Side-chain substitutions in a minibinder against adenosylcobinamide kinase

The starting design was a 92-residue helical minibinder that lay against bacterial adenosylcobinamide kinase mainly through its third and fourth helices. All structures and binding outcomes described here were computed, and none was measured.

Target sequence: MGRIFLVTGGARSGKSSFAEQLVAGFGPQIVYIATARPFDEEMIDRIARHRRQRPSSWQTFEAPERPSAVIAEQGRCCDAILLDCLTVLATNLLHLHRIDWDHVSRGRLAEVEEEILVEIKAIYTAAQQGRADLVAVTNEVGCGIVPASPMTRFFRDCAGRINQRLAAVADEVYWVVSGIPVRIKGD

Starting binder sequence: GKSPFEQIVELVEDRVQEIVDDEDDDNEEKNQEVLDELEDFLEEHPDEAIALHYSVQGIRYNAEAAGPGKGPRRAMSLAARLIHRIYKFGGP

In silico complex, binder last:
């Protein structure tokens, strides 16, 4: 049964580097799941450069919308999975709904959030049912003092709820600050 | 008044829409000015990088929805350059 590790931090915290280091320690067969979409030549080049920075032995999957399906399939036969990242996943899923922010109801927003949380539940359920350990990367999404649009506020709230749901089921949670990982949950 | 976050989102949105609306708009100086302003914002407000990423991705989706033409394609290219800068500040 796979363990779940959540790695969080702010912008430029070193959280991705720490998560790569952590997952590499679980065995030689690593699956990397990228949630960023390749939408033009610049993003294709960025993704390729980022892939070259990882060990060549890691198998990479692009899953901008359904990383749970990759986890379910690959988690039966690899040592660990690095999911990078939940925040970009949330962005992808929210924009797929093509919300009309001038006219959207609270009821519709609640439905959208529920649909996103279904994928989050599918992620941790698939990890728990497989043998591979899961390391999921996310971001701390602050409540800034600067006023935010309804769209940005909903995104921050939704991202925060995703992080809380994963943290609640995770075996360990790390907060990376200035390149230093702090274990905030776990034995 | 508008917050620095709202100002940078509007600046990006306005420039991207100009390119969508005018297929002959190839003013790289204006594009570079927007890129510079976004980078300045991120240096001052690094904790806003994740929310800004979400906002600029929305702008990119809107440009994509405008169709496969030369304007929307170049607008998406600028949005991609902006997203790359945000990843530099808030990516993994």
């Amino acid at each position: 049964m796979g363990r779940i590790f959540l790695v969080t931090g702010g912008a430029r915290s070193g959280k991705s580097s720490f998560a790569e280091q952590l997952v590499a320690g679980f065995g030689p067969q690593i699956v990397y799941i990228a949630t960023a979409r390749p939408f033009d030549e610049e993003m294709i080049d960025r993704i390729a450069r980022h892939r070259r920075q990882r060990p060549s032995s890691w198998q990479t999957f692009e899953a901008p919308e359904r990383p749970s399906a990759v986890i379910a399939e690959q988690g039966r036969c690899c040592d660990a999975i690095l999911l990078d990242c939940l925040t970009v996943l949330a962005t992808n899923l929210l924009h797929l709904h093509r919300i009309d922010w001038d006219h959207v109801s609270r009821g519709r927003l609640a439905e959208v959030e529920e649909e996103i949380l279904v994928e989050i539940k599918a992620i941790y359920t698939a990890a728990q049912q497989g043998r591979a350990d899961l390391v999921a990367v996310t971001n701390e999404v602050g409540c800034g003092i600067v006023p935010a649009s309804p769209m940005t506020r909903f995104f921050r709230d939704c991202a925060g709820r995703i992080n809380q749901r994963l943290a609640a089921v995770a075996d360990e949670v790390y907060w990376v600050v200035s390149g230093i990982p702090v274990r905030i949950k776990g034995d | 008044g508008k917050s620095p976050f709202e100002q940078i989102v509007e600046l990006v949105e306005d420039r991207v829409q100009e390119i969508v609306d005018d297929e002959d708009d190839d003013n790289e100086e204006k594009n570079q000015e927007v890129l510079d302003e976004l980078e300045d914002f991120l240096e001052e407000h690094p904790d806003e990088a994740i929310a800004l990423h979400y906002s600029v991705q929305g702008i990119r989706y809107n440009a994509e929805a405008a169709g496969p033409g030369k304007g929307p394609r170049r607008a998406m290219s600028l949005a991609a350059r902006l997203i790359h800068r945000i990843y530099k500040f808030g990516g993994p």

On binder helix 3, Ile50 and Tyr54 covered a largely nonpolar target patch around Phe155, while Tyr61 and Glu64 engaged target Arg37. Helix 4 rested on target Phe39, Met43 and Arg46. Each mutant was made from, and compared with, the best binder up to that point, called the current lead.

Ala51Leu, in helix 3, was predicted to bind more tightly than the starting design. Alanine had only grazed target Thr152, Phe155 and Arg156, whereas leucine settled against Val141 and Phe155. Better filling of this hydrophobic spot probably outweighed the loss of a salt bridge between binder Glu48 and target Arg156. This mutant became the current lead.

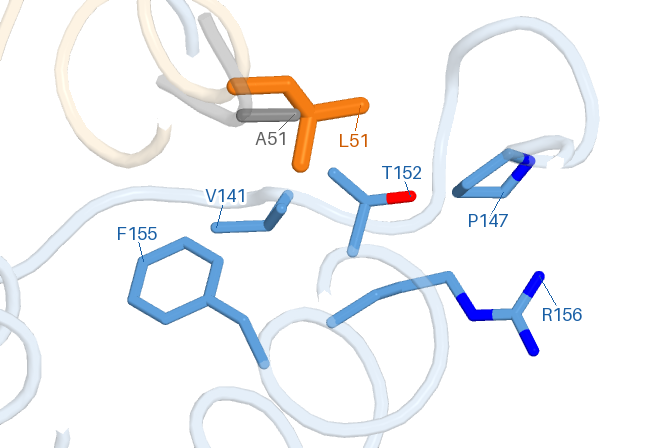
Ala51Leu, with the old side chain in gray, the new one in orange and target residues, including Val141, Thr152 and Phe155, in blue. Here and below, any dashes link polar atoms that lie close in one sampled model; the description keeps to bonds found in a majority of the models.

Glu64Tyr, farther along helix 3, was predicted to bind far more weakly. The glutamate had formed a salt bridge with target Arg37, which a neutral tyrosine cannot replace. That loss is a plausible cause, although the mutant could not be placed reliably on the target.

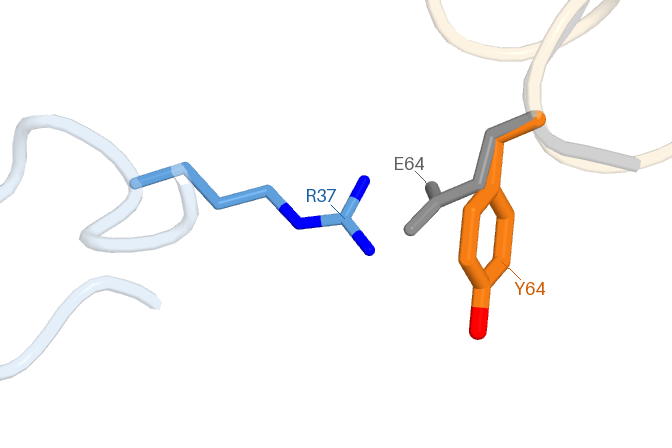
Glu64Tyr overlaid on the earlier design's pose, beside target Arg37.

With His84Tyr in helix 4, predicted binding was much weaker. Histidine had touched target Glu42, Met43 and Arg46; tyrosine kept the latter two and traded Glu42 for Ile47. The larger ring may have suited this partly charged surface poorly, but the contacts do not explain so large a drop.

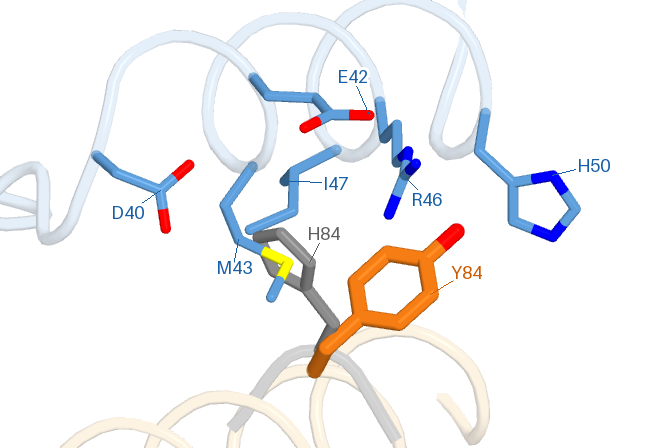
His84Tyr near target Glu42, Met43, Arg46 and Ile47.

The neighboring substitution, Ile83Lys, was expected to weaken binding sharply. Isoleucine had no consistent target contact in the current lead, and the mutant had no dependable bound arrangement. A charge may be unwelcome where a nonpolar side chain helps support helix 4.

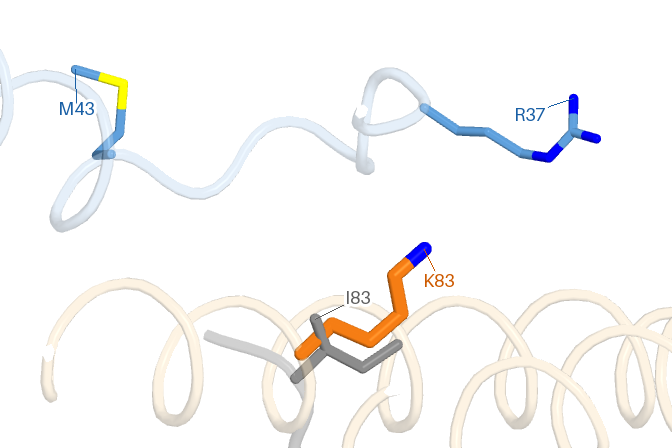
Ile83Lys with target Arg37 and Met43.

Ile83Ser was predicted to bind far more weakly as well. Neither residue held a lasting contact with the target, though binder Tyr61 lost its packing against target His95. Since a long charged side chain and a small polar one both fared badly, hydrophobic bulk seemed to matter here, perhaps for the binder's own packing.

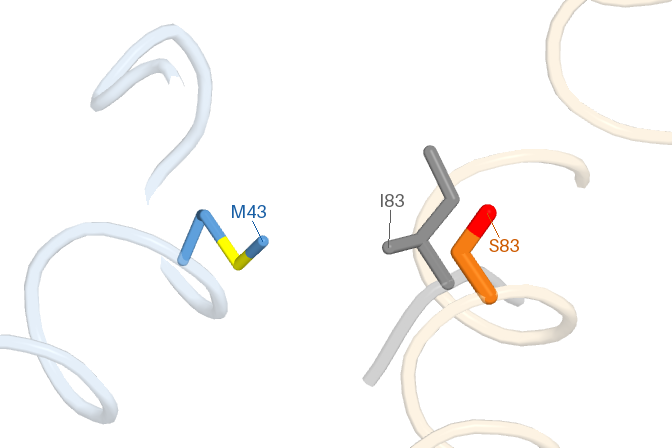
Ile83Ser with target Met43.

Glu6Leu + Phe89Met, in helices 1 and 4, gave much weaker predicted binding. Binder Glu6 had rested on target Ala148, and binder Phe89 on target Arg12. No trustworthy complex emerged to show new contacts, and the effect cannot be assigned to either substitution alone.

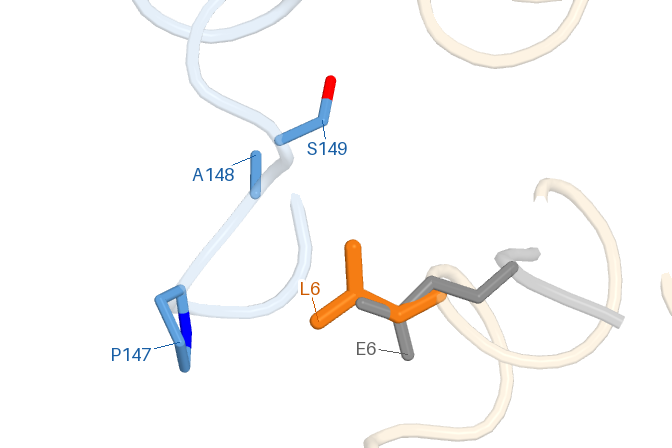
Glu6Leu beside target Pro147, Ala148 and Ser149.

Leu51Gln was computed to bind far more weakly. Leucine had lain against target Val141 and Phe155, while the glutamine mutant's placement was uncertain. Glutamine has comparable reach but ends in a polar amide, suggesting that leucine's advantage over alanine depended on being nonpolar as well as larger.

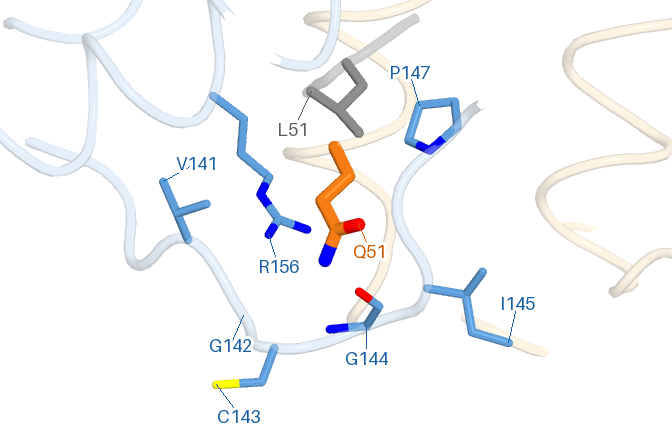
Leu51Gln among target Val141, Ile145, Pro147 and Arg156.

For Tyr87Val, in helix 4, the prediction was much weaker binding. Tyrosine had leaned on target Met43, and the shorter valine met Arg46 instead. Binder Tyr54 and Gly58 also lost their backbone hydrogen bonds to target His95, so removing the ring may have altered how the adjacent helix sat.

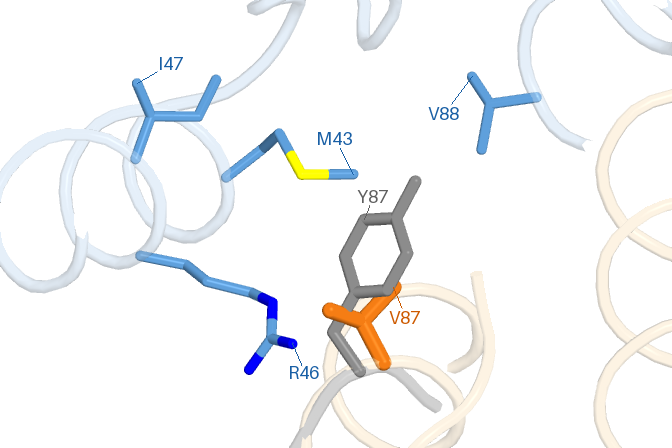
Tyr87Val near target Met43, Arg46, Ile47 and Val88.

Arg60Tyr, in helix 3, was predicted to bind more tightly. Both side chains contacted target Phe39, but tyrosine offered an aromatic partner and removed a positive charge that had started out near target Arg37; either could have helped. Among several shifts elsewhere, binder Asp47 gained a hydrogen bond to the backbone of target Ala11, and binder Gly58 lost its bond to target His95. Arg60Tyr joined Ala51Leu in the current lead.

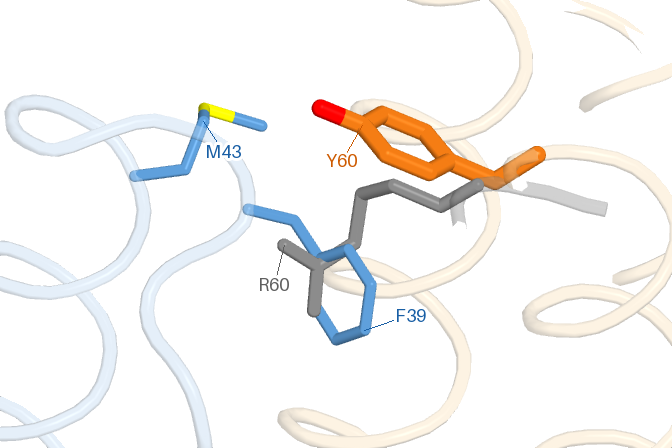
Arg60Tyr beside target Phe39 and Met43.

Tyr61Phe, one position along, left predicted binding about the same. Removing the hydroxyl cost a hydrogen bond to target Arg37, but the ring stayed against target Phe39 and His95. The ring therefore appeared to be the more useful part. The current lead kept tyrosine.

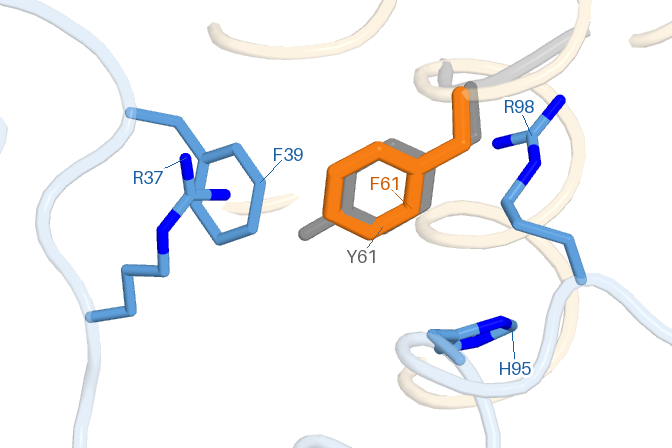
Tyr61Phe among target Arg37, Phe39, His95 and Arg98.

Asp47Met, near the start of helix 3, was predicted to bind more weakly. Aspartate had hydrogen-bonded to the backbone of target Ala11, whereas methionine only brushed target Cys143. This loop backbone apparently suited a short polar acceptor better than a flexible hydrophobic chain.

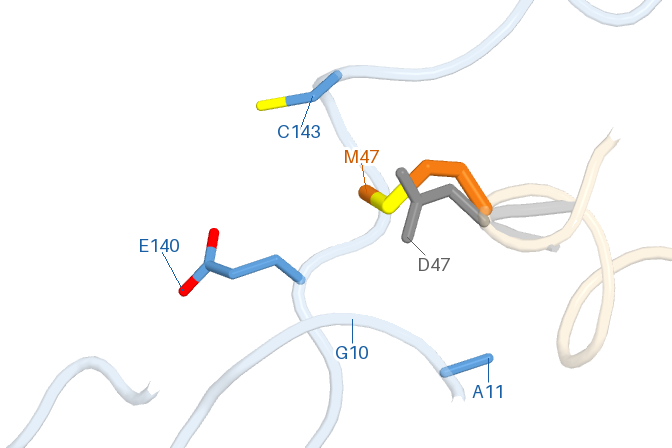
Asp47Met near target Gly10, Ala11 and Cys143.

Tyr54Leu + Pro92Leu, in helix 3 and at the C-terminus, was predicted to bind far more tightly. Binder Leu54 gave up target Leu94 but retained target Thr91, His95, Met151, Thr152 and Phe155, including the backbone hydrogen bond to His95. Binder Leu92 touched target Val88, where proline had touched both Cys85 and Val88. Elsewhere, binder Pro46 came to rest on target Ala11 and Arg12, and binder His53 gained a hydrogen bond to target Thr91. The binder may thus have seated itself better, though neither substitution can be credited separately. Both were carried into the current lead.

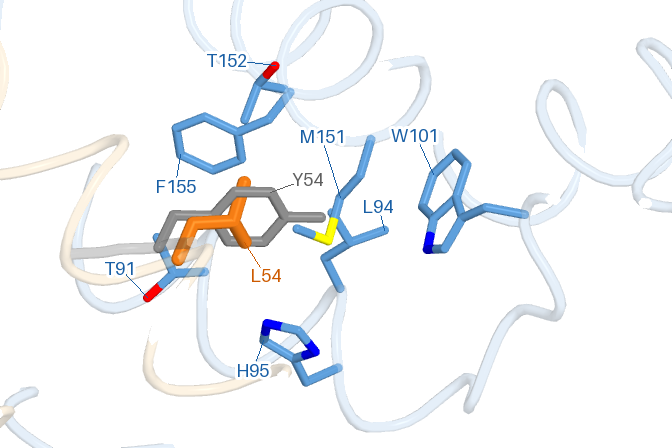
Tyr54Leu among target Thr91, Leu94, His95, Met151 and Phe155.

Gly90Leu, at the end of helix 4, made no appreciable difference to predicted binding and was not kept. Glycine had made no regular target contact, and leucine only skimmed target Ala11, so the added bulk probably buried little surface.

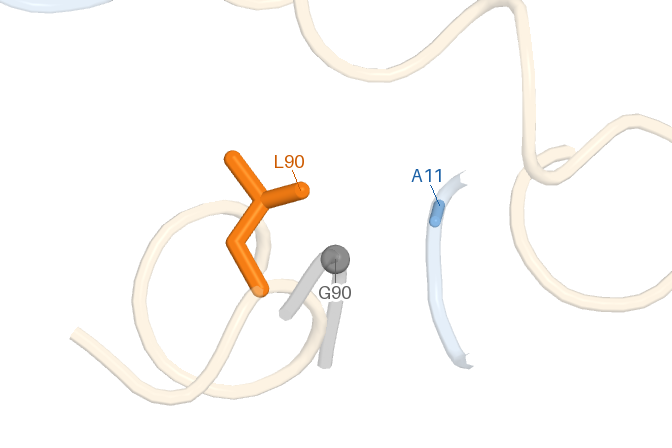
Gly90Leu beside target Ala11.

Ile83Val was expected to bind about as tightly as the current lead, which stayed unchanged. In this background isoleucine contacted target Phe39, and valine did likewise. Set beside the lysine and serine mutants, this suggested that nonpolar character mattered more than exact length.

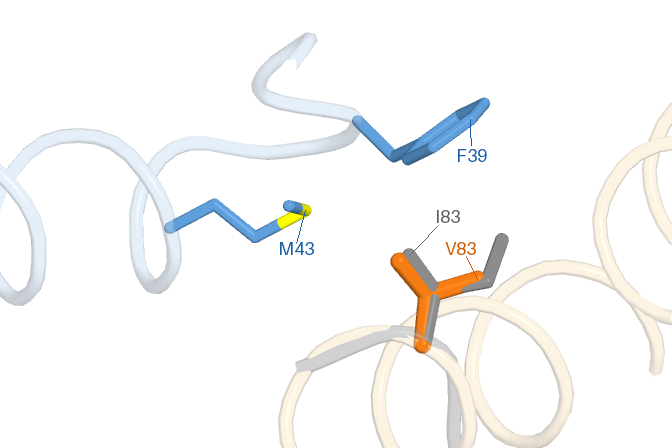
Ile83Val with target Phe39 and Met43.

With His84Arg, predicted binding was essentially unchanged. Histidine had touched only target Met43 in the current lead; arginine kept that contact and added salt bridges to target Asp40 and Glu42. Exposed ion pairs often barely repay the cost of shedding water and immobilizing a long side chain, which may have applied here. Histidine was retained.

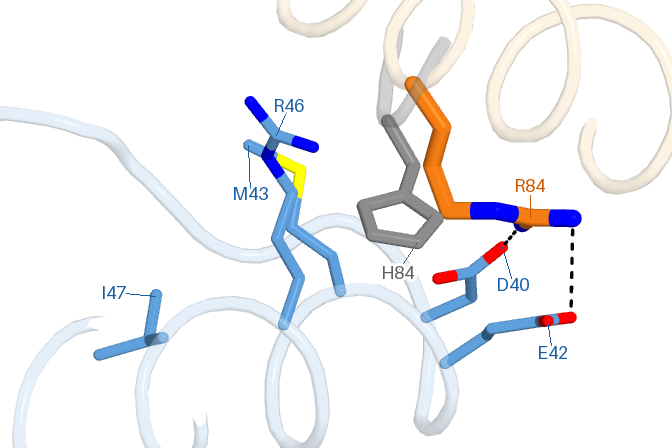
His84Arg near target Asp40, Glu42 and Met43.

Ser55His, in helix 3, came out level with the current lead in predicted binding and was not adopted. Serine had scarcely reached target Met151 and Thr152, while histidine sat against Met151. Contacts of the binder's N-terminal region rearranged and binder Leu54 lost target Thr152, so gains and losses may have cancelled.

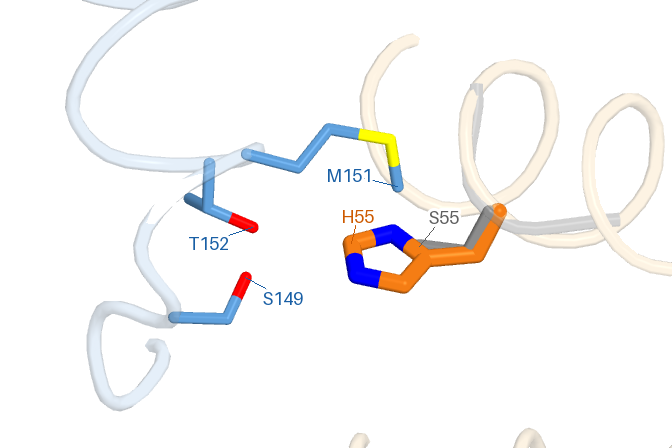
Ser55His beside target Ser149, Met151 and Thr152.

His53Asn, also in helix 3, was predicted to bind about equally well and was not carried forward. Histidine had pressed against target Thr91 and hydrogen-bonded to it, whereas asparagine hardly reached it. Binder Gln57 also lost hydrogen bonds to target Thr91 and Asn92. The contacts do not explain why these losses were tolerated.

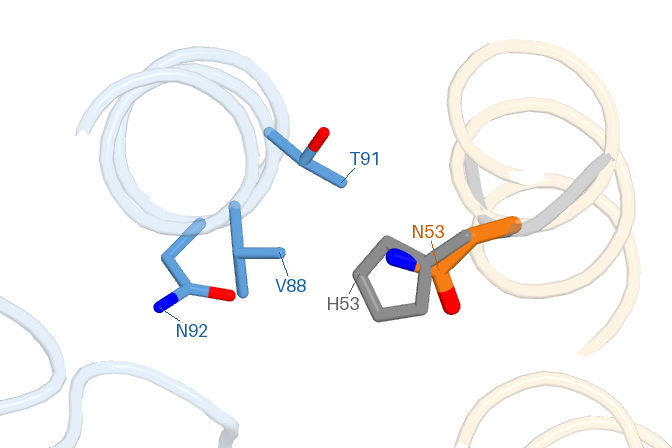
His53Asn near target Val88, Thr91 and Asn92.

The best design overall was Ala51Leu + Tyr54Leu + Arg60Tyr + Pro92Leu. It was predicted to bind far more tightly than the start, with a confidently modelled interface.

Final binder sequence: GKSPFEQIVELVEDRVQEIVDDEDDDNEEKNQEVLDELEDFLEEHPDEAILLHLSVQGIYYNAEAAGPGKGPRRAMSLAARLIHRIYKFGGL

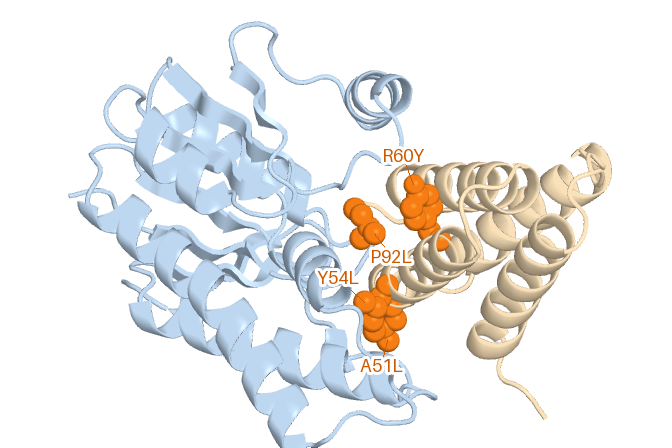
The final complex, with the target in pale blue, the binder in pale orange and the side chains that differ from the start as orange spheres.

Against this target, the predictions favored a hydrophobic face on binder helix 3, with Ile50, Leu51 and Leu54 gathered around target Phe155. Position 51 did best with a sizeable nonpolar side chain, while Leu54 was tested only together with Leu92. Around target Phe39, they favored aromatic rings at binder positions 60 and 61 and isoleucine or valine at 83, with tyrosine preferred to valine nearby at 87. The polar binder residues worth keeping were Asp47, facing the backbone of target Ala11, and Glu64, which paired with target Arg37 initially and Arg98 in the final design.

The predictions argued against polar or charged side chains at binder positions 51 and 83, tyrosine at 64 or 84, methionine at 47, and the Glu6Leu + Phe89Met pair. Extra salt bridges at 84 and extra bulk at 55 or 90 brought no predicted gain, so matching each side chain to its patch of the target appeared to count for more than simply adding contacts.